# Notes on a nanobody facing an acidic helical surface

The site poses a problem of mixed chemistry. Aspartates and glutamates crowd its helices, inviting positive charge, yet basic residues sit among them and could repel that same charge. Beside them, a loop offers an exposed tyrosine, which calls for nonpolar or aromatic contact instead. A binder has to serve both surfaces at once.

The target is the HTH luxR-type domain-containing protein from Synergistes jonesii; domains of this family typically bind DNA. The binder is a nanobody, numbered sequentially along its chain. All structures and binding outcomes here are computed inferences, not laboratory observations.

Target sequence: MEPIAAHRIMGDSASSGEDGRMYAHIELGPRQIQILALYAGGLTRPEIQKKLRISDKQMDIAEDKISDCFKEYDMRDCARKWKEETMKK

Starting nanobody: EVQLVESGGGLVQPGGSLRLSCAASGRTDSTYIMGWFRQAPGQEREFVALIKWGDGSTDYSDSAKGRFTISRDNAKNTVYLQMNSLKPEDTGVYFCAASVYNRRRVRYWGQGTQVTVSS

Predicted starting complex, target first:
């Protein structure tokens, strides 16, 4: 698999990540972006699930996509990377 | 559905050793990875060590290599972190972590145990 994601992630597209822009060969949709933003804001998983009104299954599917995109074990590391890329301009 | 309880934290002088334990309970048959993260006050939580349940393979952060050893006791669903040659920068709350179903993503976190390395 070709390693094009790091180049694209570091590009000028950080401000458009909410529009389904591709992160590390995995396209993140609006739900994943909402989850990342809420983690970056310090919310816990139960708080995010309550706010977005999503089940454990829906949350697990979303978090698995996020984890695959950023290649991190910890959702908070994913959110940190996402926020850093969004703030670069 | 998986509960993780850490123990073994405490106060230790630089150069000392501690052994952390993490007991898993509940639906533990789906466990894929168990491991340790740590967080100092005002810092990001960071990876320390992990072990894959299936084959026992391990991975360590650069700061842990050569000083820390992760191990497991399959019969007790428990992982251990042996920490040697401790330094003040190792101070923090150590969290047990687990993933399930062949996923790298941590699904379950323990409450954490405090490790303080100070003179």
């Amino acid at each position: 698999m070709e390693p094009i994601a790091a180049h694209r992630i570091m590009g000028d597209s950080a401000s458009s990540g909410e529009d389904g822009r591709m992160y590390a060969h995995i396209e993140l949709g609006p739900r994943q972006i909402q989850i990342l933003a809420l983690y970056a804001g310090g919310l816990t998983r139960p708080e995010i699930q309550k706010k977005l009104r999503i089940s454990d299954k829906q949350m697990d599917i979303a978090e698995d996509k996020i984890s695959d995109c950023f290649k991190e074990y910890d959702m908070r590391d994913c959110a940190r990377k996402w926020k850093e890329e969004t703030m670069k301009k | 559905e998986v509960q993780l309880v850490e123990s073994g934290g405490g106060l230790v002088q630089p150069g000392g050793s501690l052994r952390l334990s993490c007991a898993a309970s509940g639906r533990t048959d789906s466990t894929y990875i168990m491991g340790w993260f740590r967080q100092a006050p005002g810092q990001e939580r960071e990876f320390v060590a992990l072990i894959k349940w299936g084959d026992g393979s391990t991975d360590y952060s650069d700061s842990a290599k050569g000083r820390f050893t992760i191990s497991r006791d399959n019969a007790k669903n428990t992982v251990y972190l042996q920490m040697n040659s401790l330094k003040p920068e190792d101070t923090g709350v150590y969290f047990c972590a687990a993933s399930v179903y062949n996923r790298r993503r941590v699904r379950y976190w323990g409450q954490g145990t405090q490790v303080t390395v100070s003179s």

In the starting model, the binder's CDR3 arginines, Arg103, Arg104, Arg105 and Arg107, face the target's charged surface. Leu50 in CDR2, Val106 in CDR3 and framework Phe37 lie against the target's Tyr73. Framework Arg45 forms a salt bridge with the target's Asp74.

## CDR3 arginines over the acidic helices

Step 1 makes the substitution Arg105Tyr. In CDR3, Arg105 forms salt bridges with the target's Asp60, Glu63 and Asp64 and touches Ser67 and Met75, but also sits near the target's Arg45, a like charge. The variant is a far poorer predicted binder, and the start is kept. The model gives no reliable placement for Tyr105. Neutral Tyr cannot form those salt bridges, though the contacts cannot show whether that decides the result.

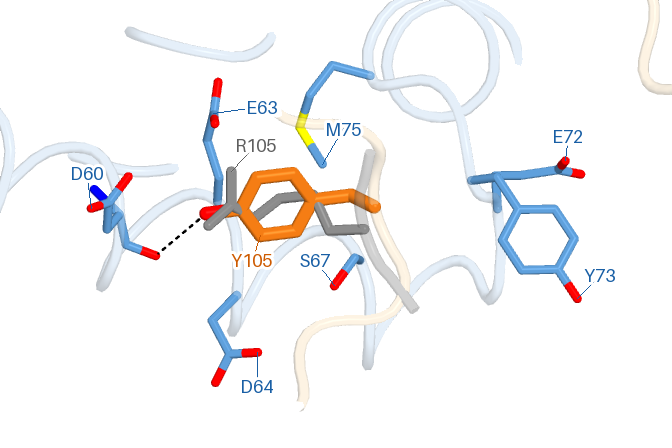
Arg105Tyr, with the old side chain in gray, the new one in orange and target residues including Asp60, Glu63 and Asp64 in blue. In every panel, a dashed line is a polar contact in that particular model; some don't hold up in repeat predictions, and the text doesn't count them.

Step 2 makes Arg104Glu, next door in CDR3. Arg104 lies against the target's Lys71, Glu72 and Tyr73, with its charge uncomfortably near that of Lys71. With Glu104 the design is a far poorer predicted binder, so the start stands. No trustworthy pose emerges from which to read new contacts. A likely reason is that the reversed charge meets repulsion from Glu72 and the surrounding acids.

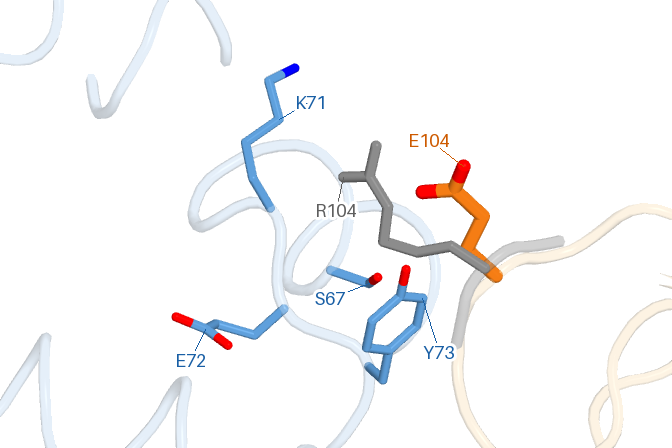
Arg104Glu, laid onto the earlier design's pose, with the target's Ser67, Lys71, Glu72 and Tyr73.

## CDR2 beside the loop tyrosine

Step 3 pairs Leu50Ser + Asp59Trp, both in CDR2. Leu50 rests against the target's Tyr73, while Asp59 only grazes it. The pair is a far poorer predicted binder and is set aside. Neither new residue can be placed with confidence. Small, polar Ser probably offers Tyr73 less nonpolar surface than Leu, but the pairing leaves each substitution's share unknown.

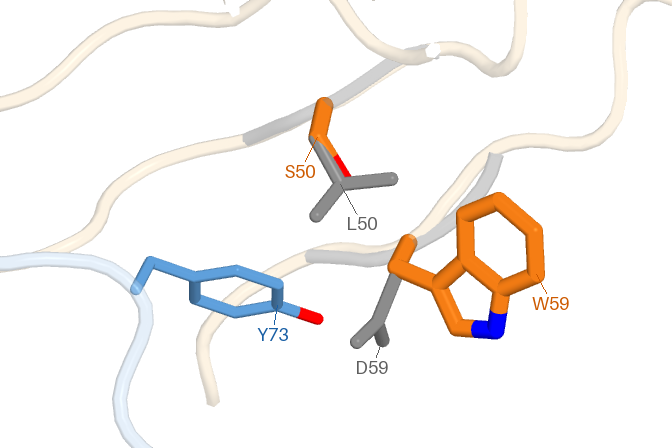
Leu50Ser + Asp59Trp, laid onto the earlier design's pose, with the target's Tyr73.

## Along the CDR3 tip

Step 4 combines Arg105Phe + Val106Ala. Arg105 holds the salt bridges described in step 1; Val106 lies against the target's Tyr73 and shares a backbone-to-backbone hydrogen bond with it. Again the result is a far poorer predicted binder, and the start remains the best design so far. The new contacts are unresolved. Ala is smaller than Val and would probably cover less of Tyr73, but the loss cannot be assigned to either substitution.

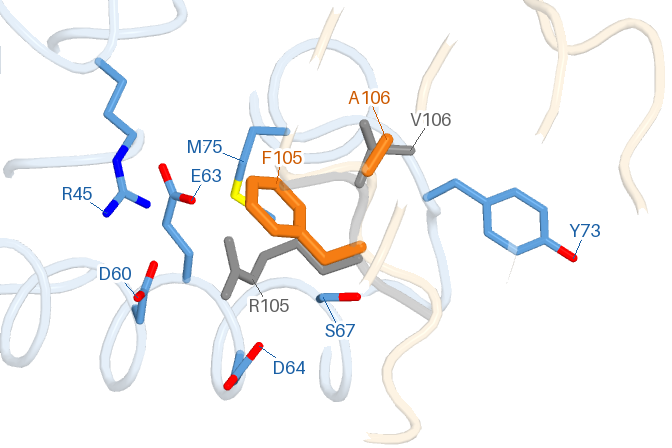
Arg105Phe + Val106Ala, laid onto the earlier design's pose, with target residues including Asp60, Glu63, Asp64 and Tyr73.

Step 5 combines Arg103Gln + Arg104Glu. Arg103 forms salt bridges with the target's Asp64 and Asp68, while Arg104 covers Lys71, Glu72 and Tyr73. This variant, too, is a far poorer predicted binder and is not carried forward. Its pose is too uncertain to interpret. The pair removes one positive charge and reverses another beside an acidic surface, a plausible joint cause; Gln103's own effect stays hidden.

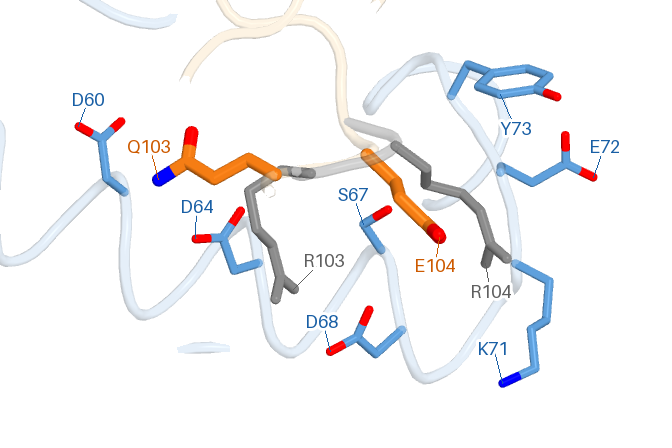
Arg103Gln + Arg104Glu, laid onto the earlier design's pose, with target residues including Asp64, Asp68, Lys71 and Glu72.

## CDR1 beside the loop tyrosine

Step 6 makes Ile33Phe in CDR1. Ile33 has only marginal contact with the target's Tyr73. The variant is a better predicted binder and becomes the best design so far. Phe33 now lies firmly against Tyr73. The likely gain is aromatic, nonpolar surface offered to an aromatic partner, and because the substitution stands alone, the improvement belongs to it.

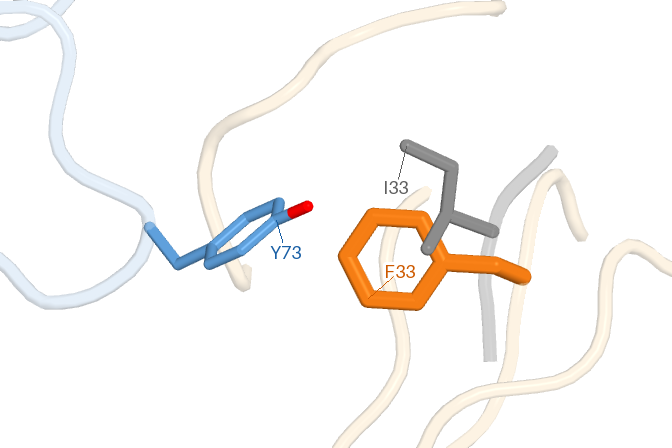
Ile33Phe, with the target's Tyr73.

## CDR3 with its CDR1 and CDR2 neighbors

Step 7 repeats Arg104Glu, now alongside Phe33. Arg104 still touches the target's Lys71, Glu72 and Tyr73. The outcome is a far poorer predicted binder, and the Phe33 design is retained. Once more, Glu104 has no dependable placement. Repulsion from nearby acids remains the simplest inference, and the improved CDR1 contact does not rescue the change.

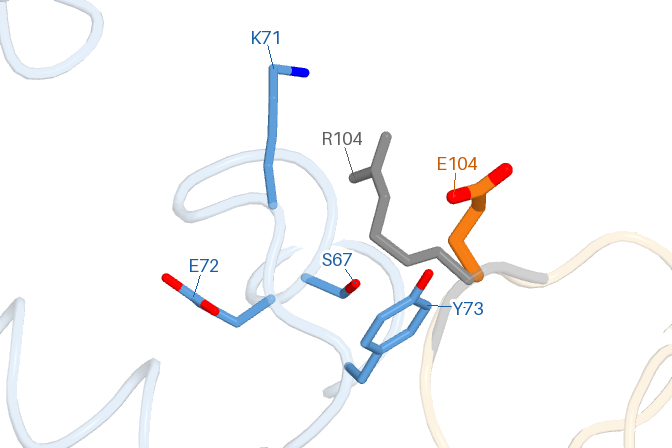
Arg104Glu, laid onto the earlier design's pose, with the target's Ser67, Lys71, Glu72 and Tyr73.

Step 8 pairs Thr31Ile + Arg105Tyr. Thr31, in CDR1, has no stable contact with the target; Arg105 keeps its salt bridges to Asp60, Glu63 and Asp64. The pair is a poorer predicted binder, by a plain rather than a large margin, and the Phe33 design stays. Tyr105 touches Glu63, Asp64, Ser67, Tyr73 and Met75 and hydrogen-bonds to Asp64, while Ile31 finds no steady partner. The pose shifts: Arg103 gains a salt bridge with Asp60, but Arg104 and Val106 lose their packing against Tyr73. That lost contact may contribute, though the pair does not isolate a cause.

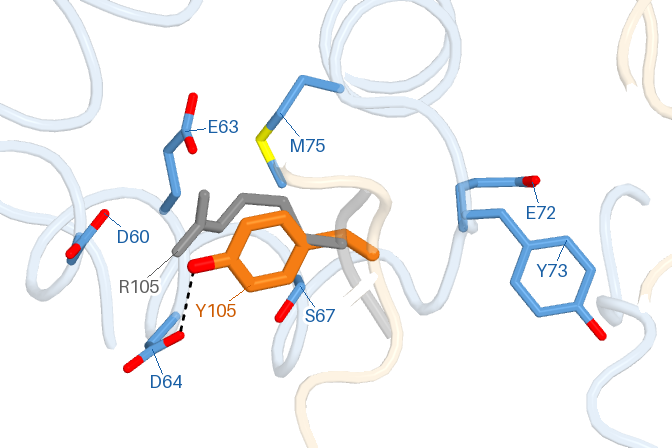
Arg105Tyr from this pair, with the old binder laid onto the new pose and target residues including Asp60, Glu63, Asp64 and Tyr73.

Step 9 makes Arg107Lys at the far end of CDR3. Arg107 bridges the target's Asp56 and Asp60 and lies along the target's Arg45 despite their like charges. The variant is a far poorer predicted binder, so the best design is unchanged. Lys107 keeps the salt bridge to Asp60 but loses the one to Asp56 and its packing against Arg45. The pose also shifts, with Arg104 gaining a salt bridge to Asp68. Lys retains the charge, but its smaller charged group probably serves two acids less well than Arg's.

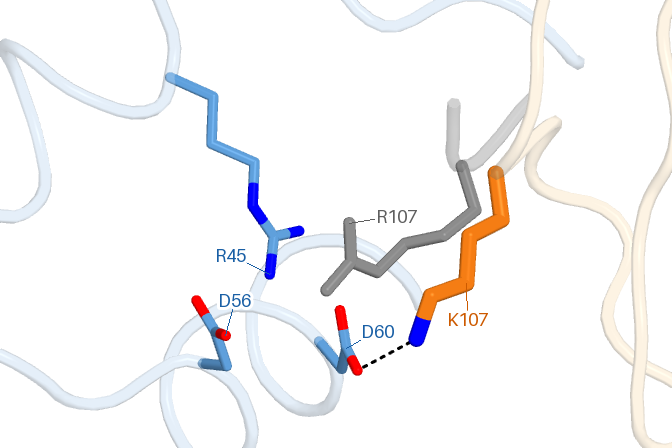
Arg107Lys, with the target's Arg45, Asp56 and Asp60.

Step 10 pairs Gly54Ser + Arg105Tyr. Gly54, in CDR2, makes no lasting target contact; Arg105 has the same three salt bridges as before. The pair is a far poorer predicted binder and is dropped. Tyr105 hydrogen-bonds to Asp60 and touches Glu63, Asp64, Ser67 and Met75; Ser54 remains without a stable contact. Arg107 loses its packing against Asp60. The salt bridges at 105 are gone, but these contacts do not fully explain so large a loss.

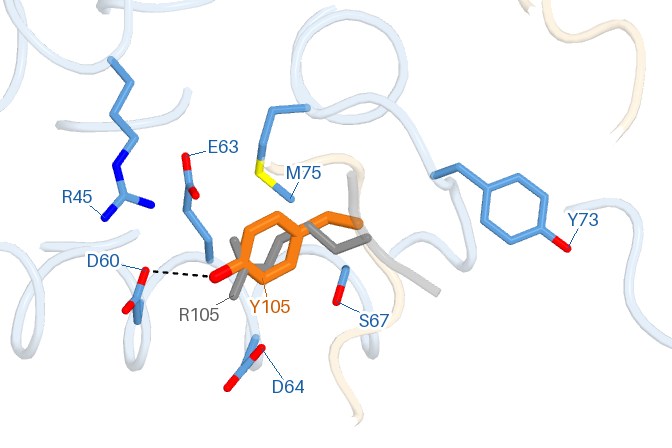
Arg105Tyr from this pair, with target residues including Arg45, Asp60, Glu63 and Asp64.

Step 11 pairs Leu50Trp + Arg103Lys. Leu50 rests against the target's Tyr73, and Arg103 both touches Asp64 and forms a salt bridge with it. The variant is a far poorer predicted binder; the Phe33 design holds its place. Trp50 still covers Tyr73 and adds a hydrogen bond to it, whereas Lys103 touches Asp64 without the salt bridge. That missing charge pairing may matter, but the two substitutions cannot be separated.

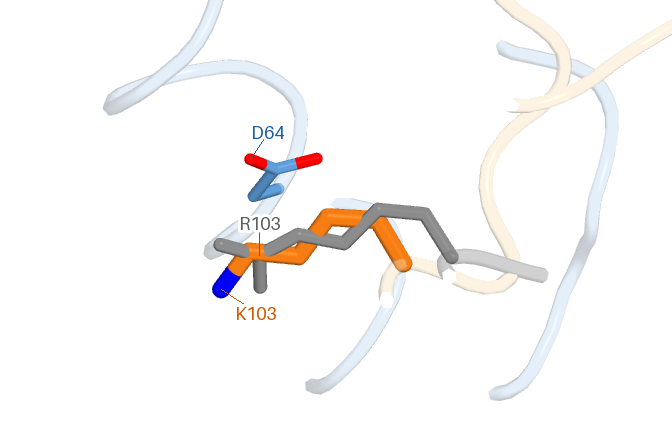
Arg103Lys from this pair, with the target's Asp64.

Step 12 pairs Phe33Tyr + Arg105Phe. Phe33 lies against the target's Tyr73; Arg105 forms its three salt bridges while sitting near the target's Arg45. Together they give a better predicted binder, which becomes the best design so far. Tyr33 keeps the contact with Tyr73, and Phe105 rests against Asp60, Glu63 and Asp64. Nearby, Arg103 exchanges its Asp64 contacts for a salt bridge with Asp60, and Arg104 gains one with Asp68. These new charge pairings may offset those lost at 105. The contacts do not show how much each substitution contributes, or why Phe105 fares better here than Tyr105 did in its pairs.

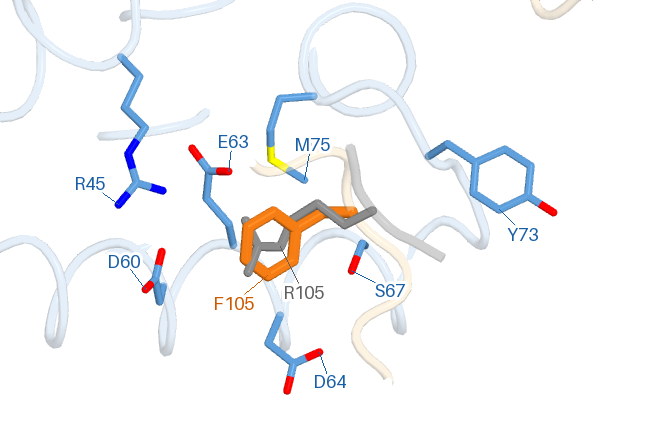
Arg105Phe from this pair, with target residues including Arg45, Asp60, Glu63 and Asp64.

## Charge and contact around the revised CDR3

Step 13 pairs Leu50Asn + Arg107His. Leu50 covers the target's Tyr73, and Arg107 bridges Asp56 and Asp60 while lying against the target's Arg45. The pair is a far poorer predicted binder, and the Tyr33, Phe105 design is kept. No reliable new contacts can be read. Asn is more polar than Leu, and His is less dependably charged than Arg, so either could weaken its contact; the pair cannot say which does.

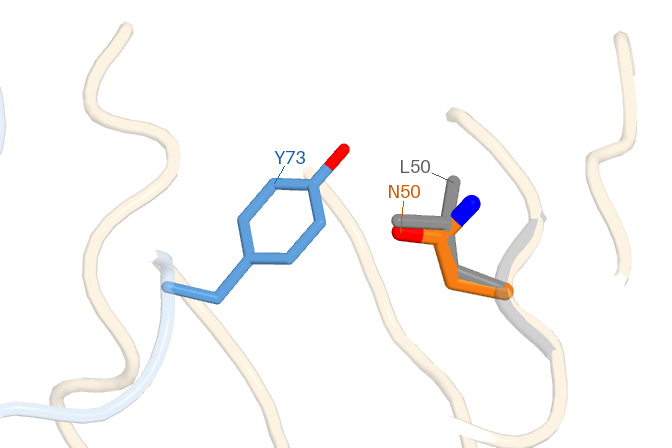
Leu50Asn from this pair, laid onto the earlier design's pose, with the target's Tyr73.

Step 14 makes Arg103Pro. Arg103 now touches the target's Asp60 and forms a salt bridge with it. Its replacement yields a far poorer predicted binder, leaving the best design untouched. The model cannot place Pro103 convincingly. Pro carries no side-chain charge to pair with Asp60, which likely contributes to the loss.

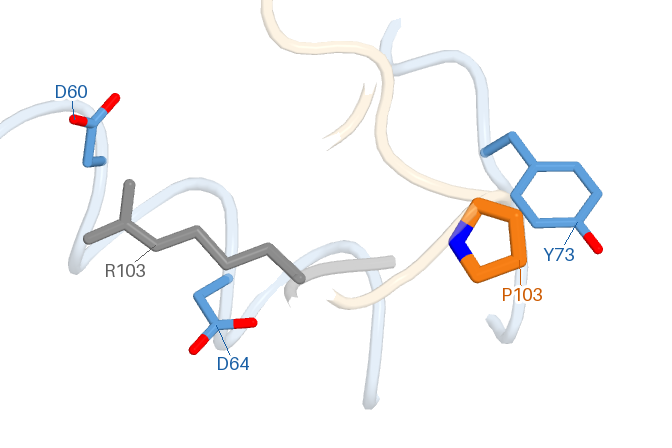
Arg103Pro, laid onto the earlier design's pose, with the target's Asp60, Asp64 and Tyr73.

Step 15 pairs Phe105Tyr + Arg107Lys. Phe105 lies against the target's Asp60, Glu63 and Asp64; Arg107 holds its salt bridges to Asp56 and Asp60. The result is a far poorer predicted binder and goes no further. Tyr105 gains a hydrogen bond to Asp60 and touches Met75, while Lys107 keeps only the Asp60 salt bridge. The loss of the Asp56 pairing echoes step 9 and may matter here, though Tyr105's share is unknown.

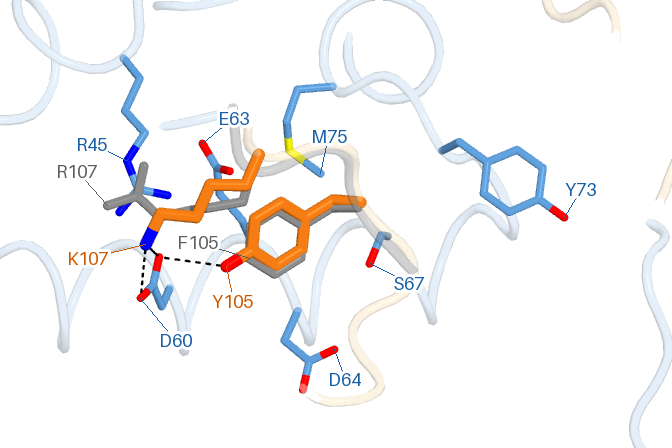
Phe105Tyr + Arg107Lys, with target residues including Arg45, Asp60, Glu63 and Asp64.

Step 16 pairs Arg103Lys + Phe105Arg. Arg103 forms its salt bridge with the target's Asp60, and Phe105 covers Asp60, Glu63 and Asp64. The variant is a far poorer predicted binder, so the best design does not change. Arg105 regains salt bridges with all three acids and returns near the target's Arg45; its backbone also hydrogen-bonds to Ser67. Lys103 touches Asp64 but has no salt bridge. The pose shifts, and Arg104 loses contact with Ser67. The missing pairing at 103 is one possible cause, not an isolated one.

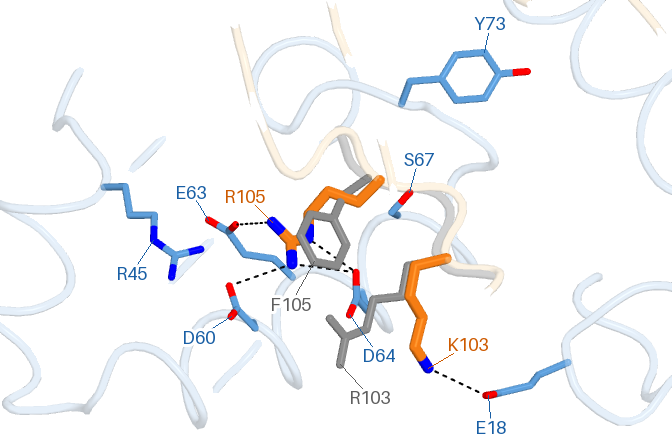
Arg103Lys + Phe105Arg, with the old binder laid onto the new pose and target residues including Asp60, Glu63 and Asp64.

Step 17 makes Arg107Ser. Arg107 again bridges the target's Asp56 and Asp60 and lies against the target's Arg45. The variant is a far poorer predicted binder and is not adopted. Its contacts remain unresolved. Short, neutral Ser cannot form either salt bridge, a likely reason for the loss.

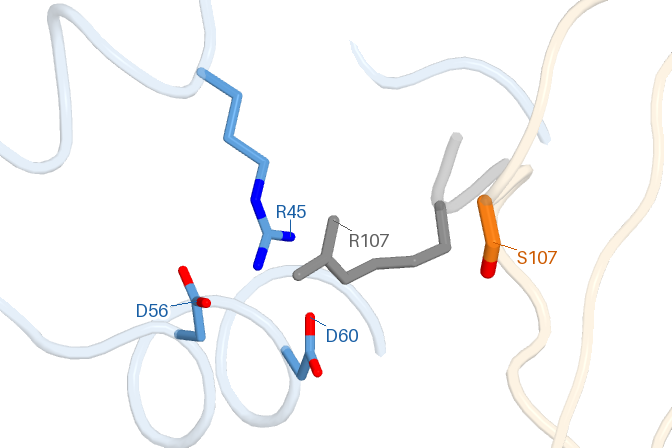
Arg107Ser, with the target's Arg45, Asp56 and Asp60.

## The complete interface

The overall best is the design from step 12, which differs from the start by Ile33Tyr + Arg105Phe. It is a far better predicted binder than the start, and its modelled interface is confident.

Final nanobody: EVQLVESGGGLVQPGGSLRLSCAASGRTDSTYYMGWFRQAPGQEREFVALIKWGDGSTDYSDSAKGRFTISRDNAKNTVYLQMNSLKPEDTGVYFCAASVYNRRFVRYWGQGTQVTVSS

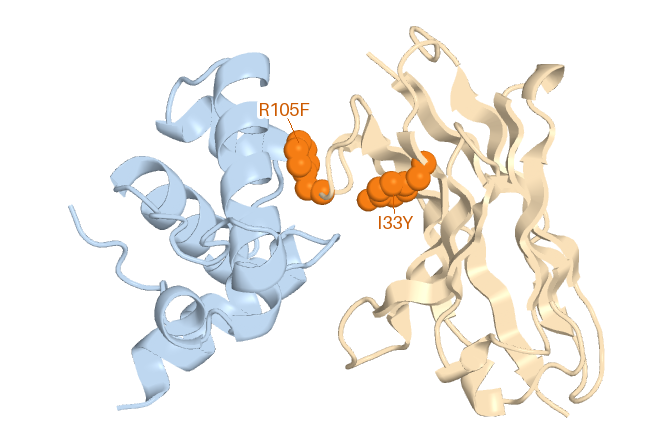
The whole final complex, with the target in pale blue, the binder in pale orange and the side chains that differ from the start as orange spheres.

## What this target wants from a binder

The predictions favor an aromatic side chain at binder position 33, against the target's Tyr73. Phe33 earns this on its own; Tyr33 arrives together with Phe105, so its separate value is unknown. Leu50 and Val106 also cover Tyr73. Replacing Leu50 with Ser, Trp or Asn, or Val106 with Ala, accompanies large predicted losses, but always beside another substitution. Keeping both is the cautious choice.

Around the acids, the predictions favor Arg at 103, 104 and 107. Position 107 gives the clearest lesson: Lys and Ser each fail alone, so charge by itself does not suffice, and Arg's salt bridges to both Asp56 and Asp60 appear valuable. At 103, Pro fails alone, while Gln and Lys fail only in company. At 104, Glu fails with either Ile33 or Phe33 present, so an acid there is best avoided.

Position 105 is less simple. Phe belongs to the best design, yet it also appears in a failed pair with Val106Ala. Tyr never improves the prediction, alone or paired, and restoring Arg beside Lys103 does not help. The predictions therefore favor Phe105 together with Tyr33, Val106 and the three arginines, rather than as a substitution proven by itself.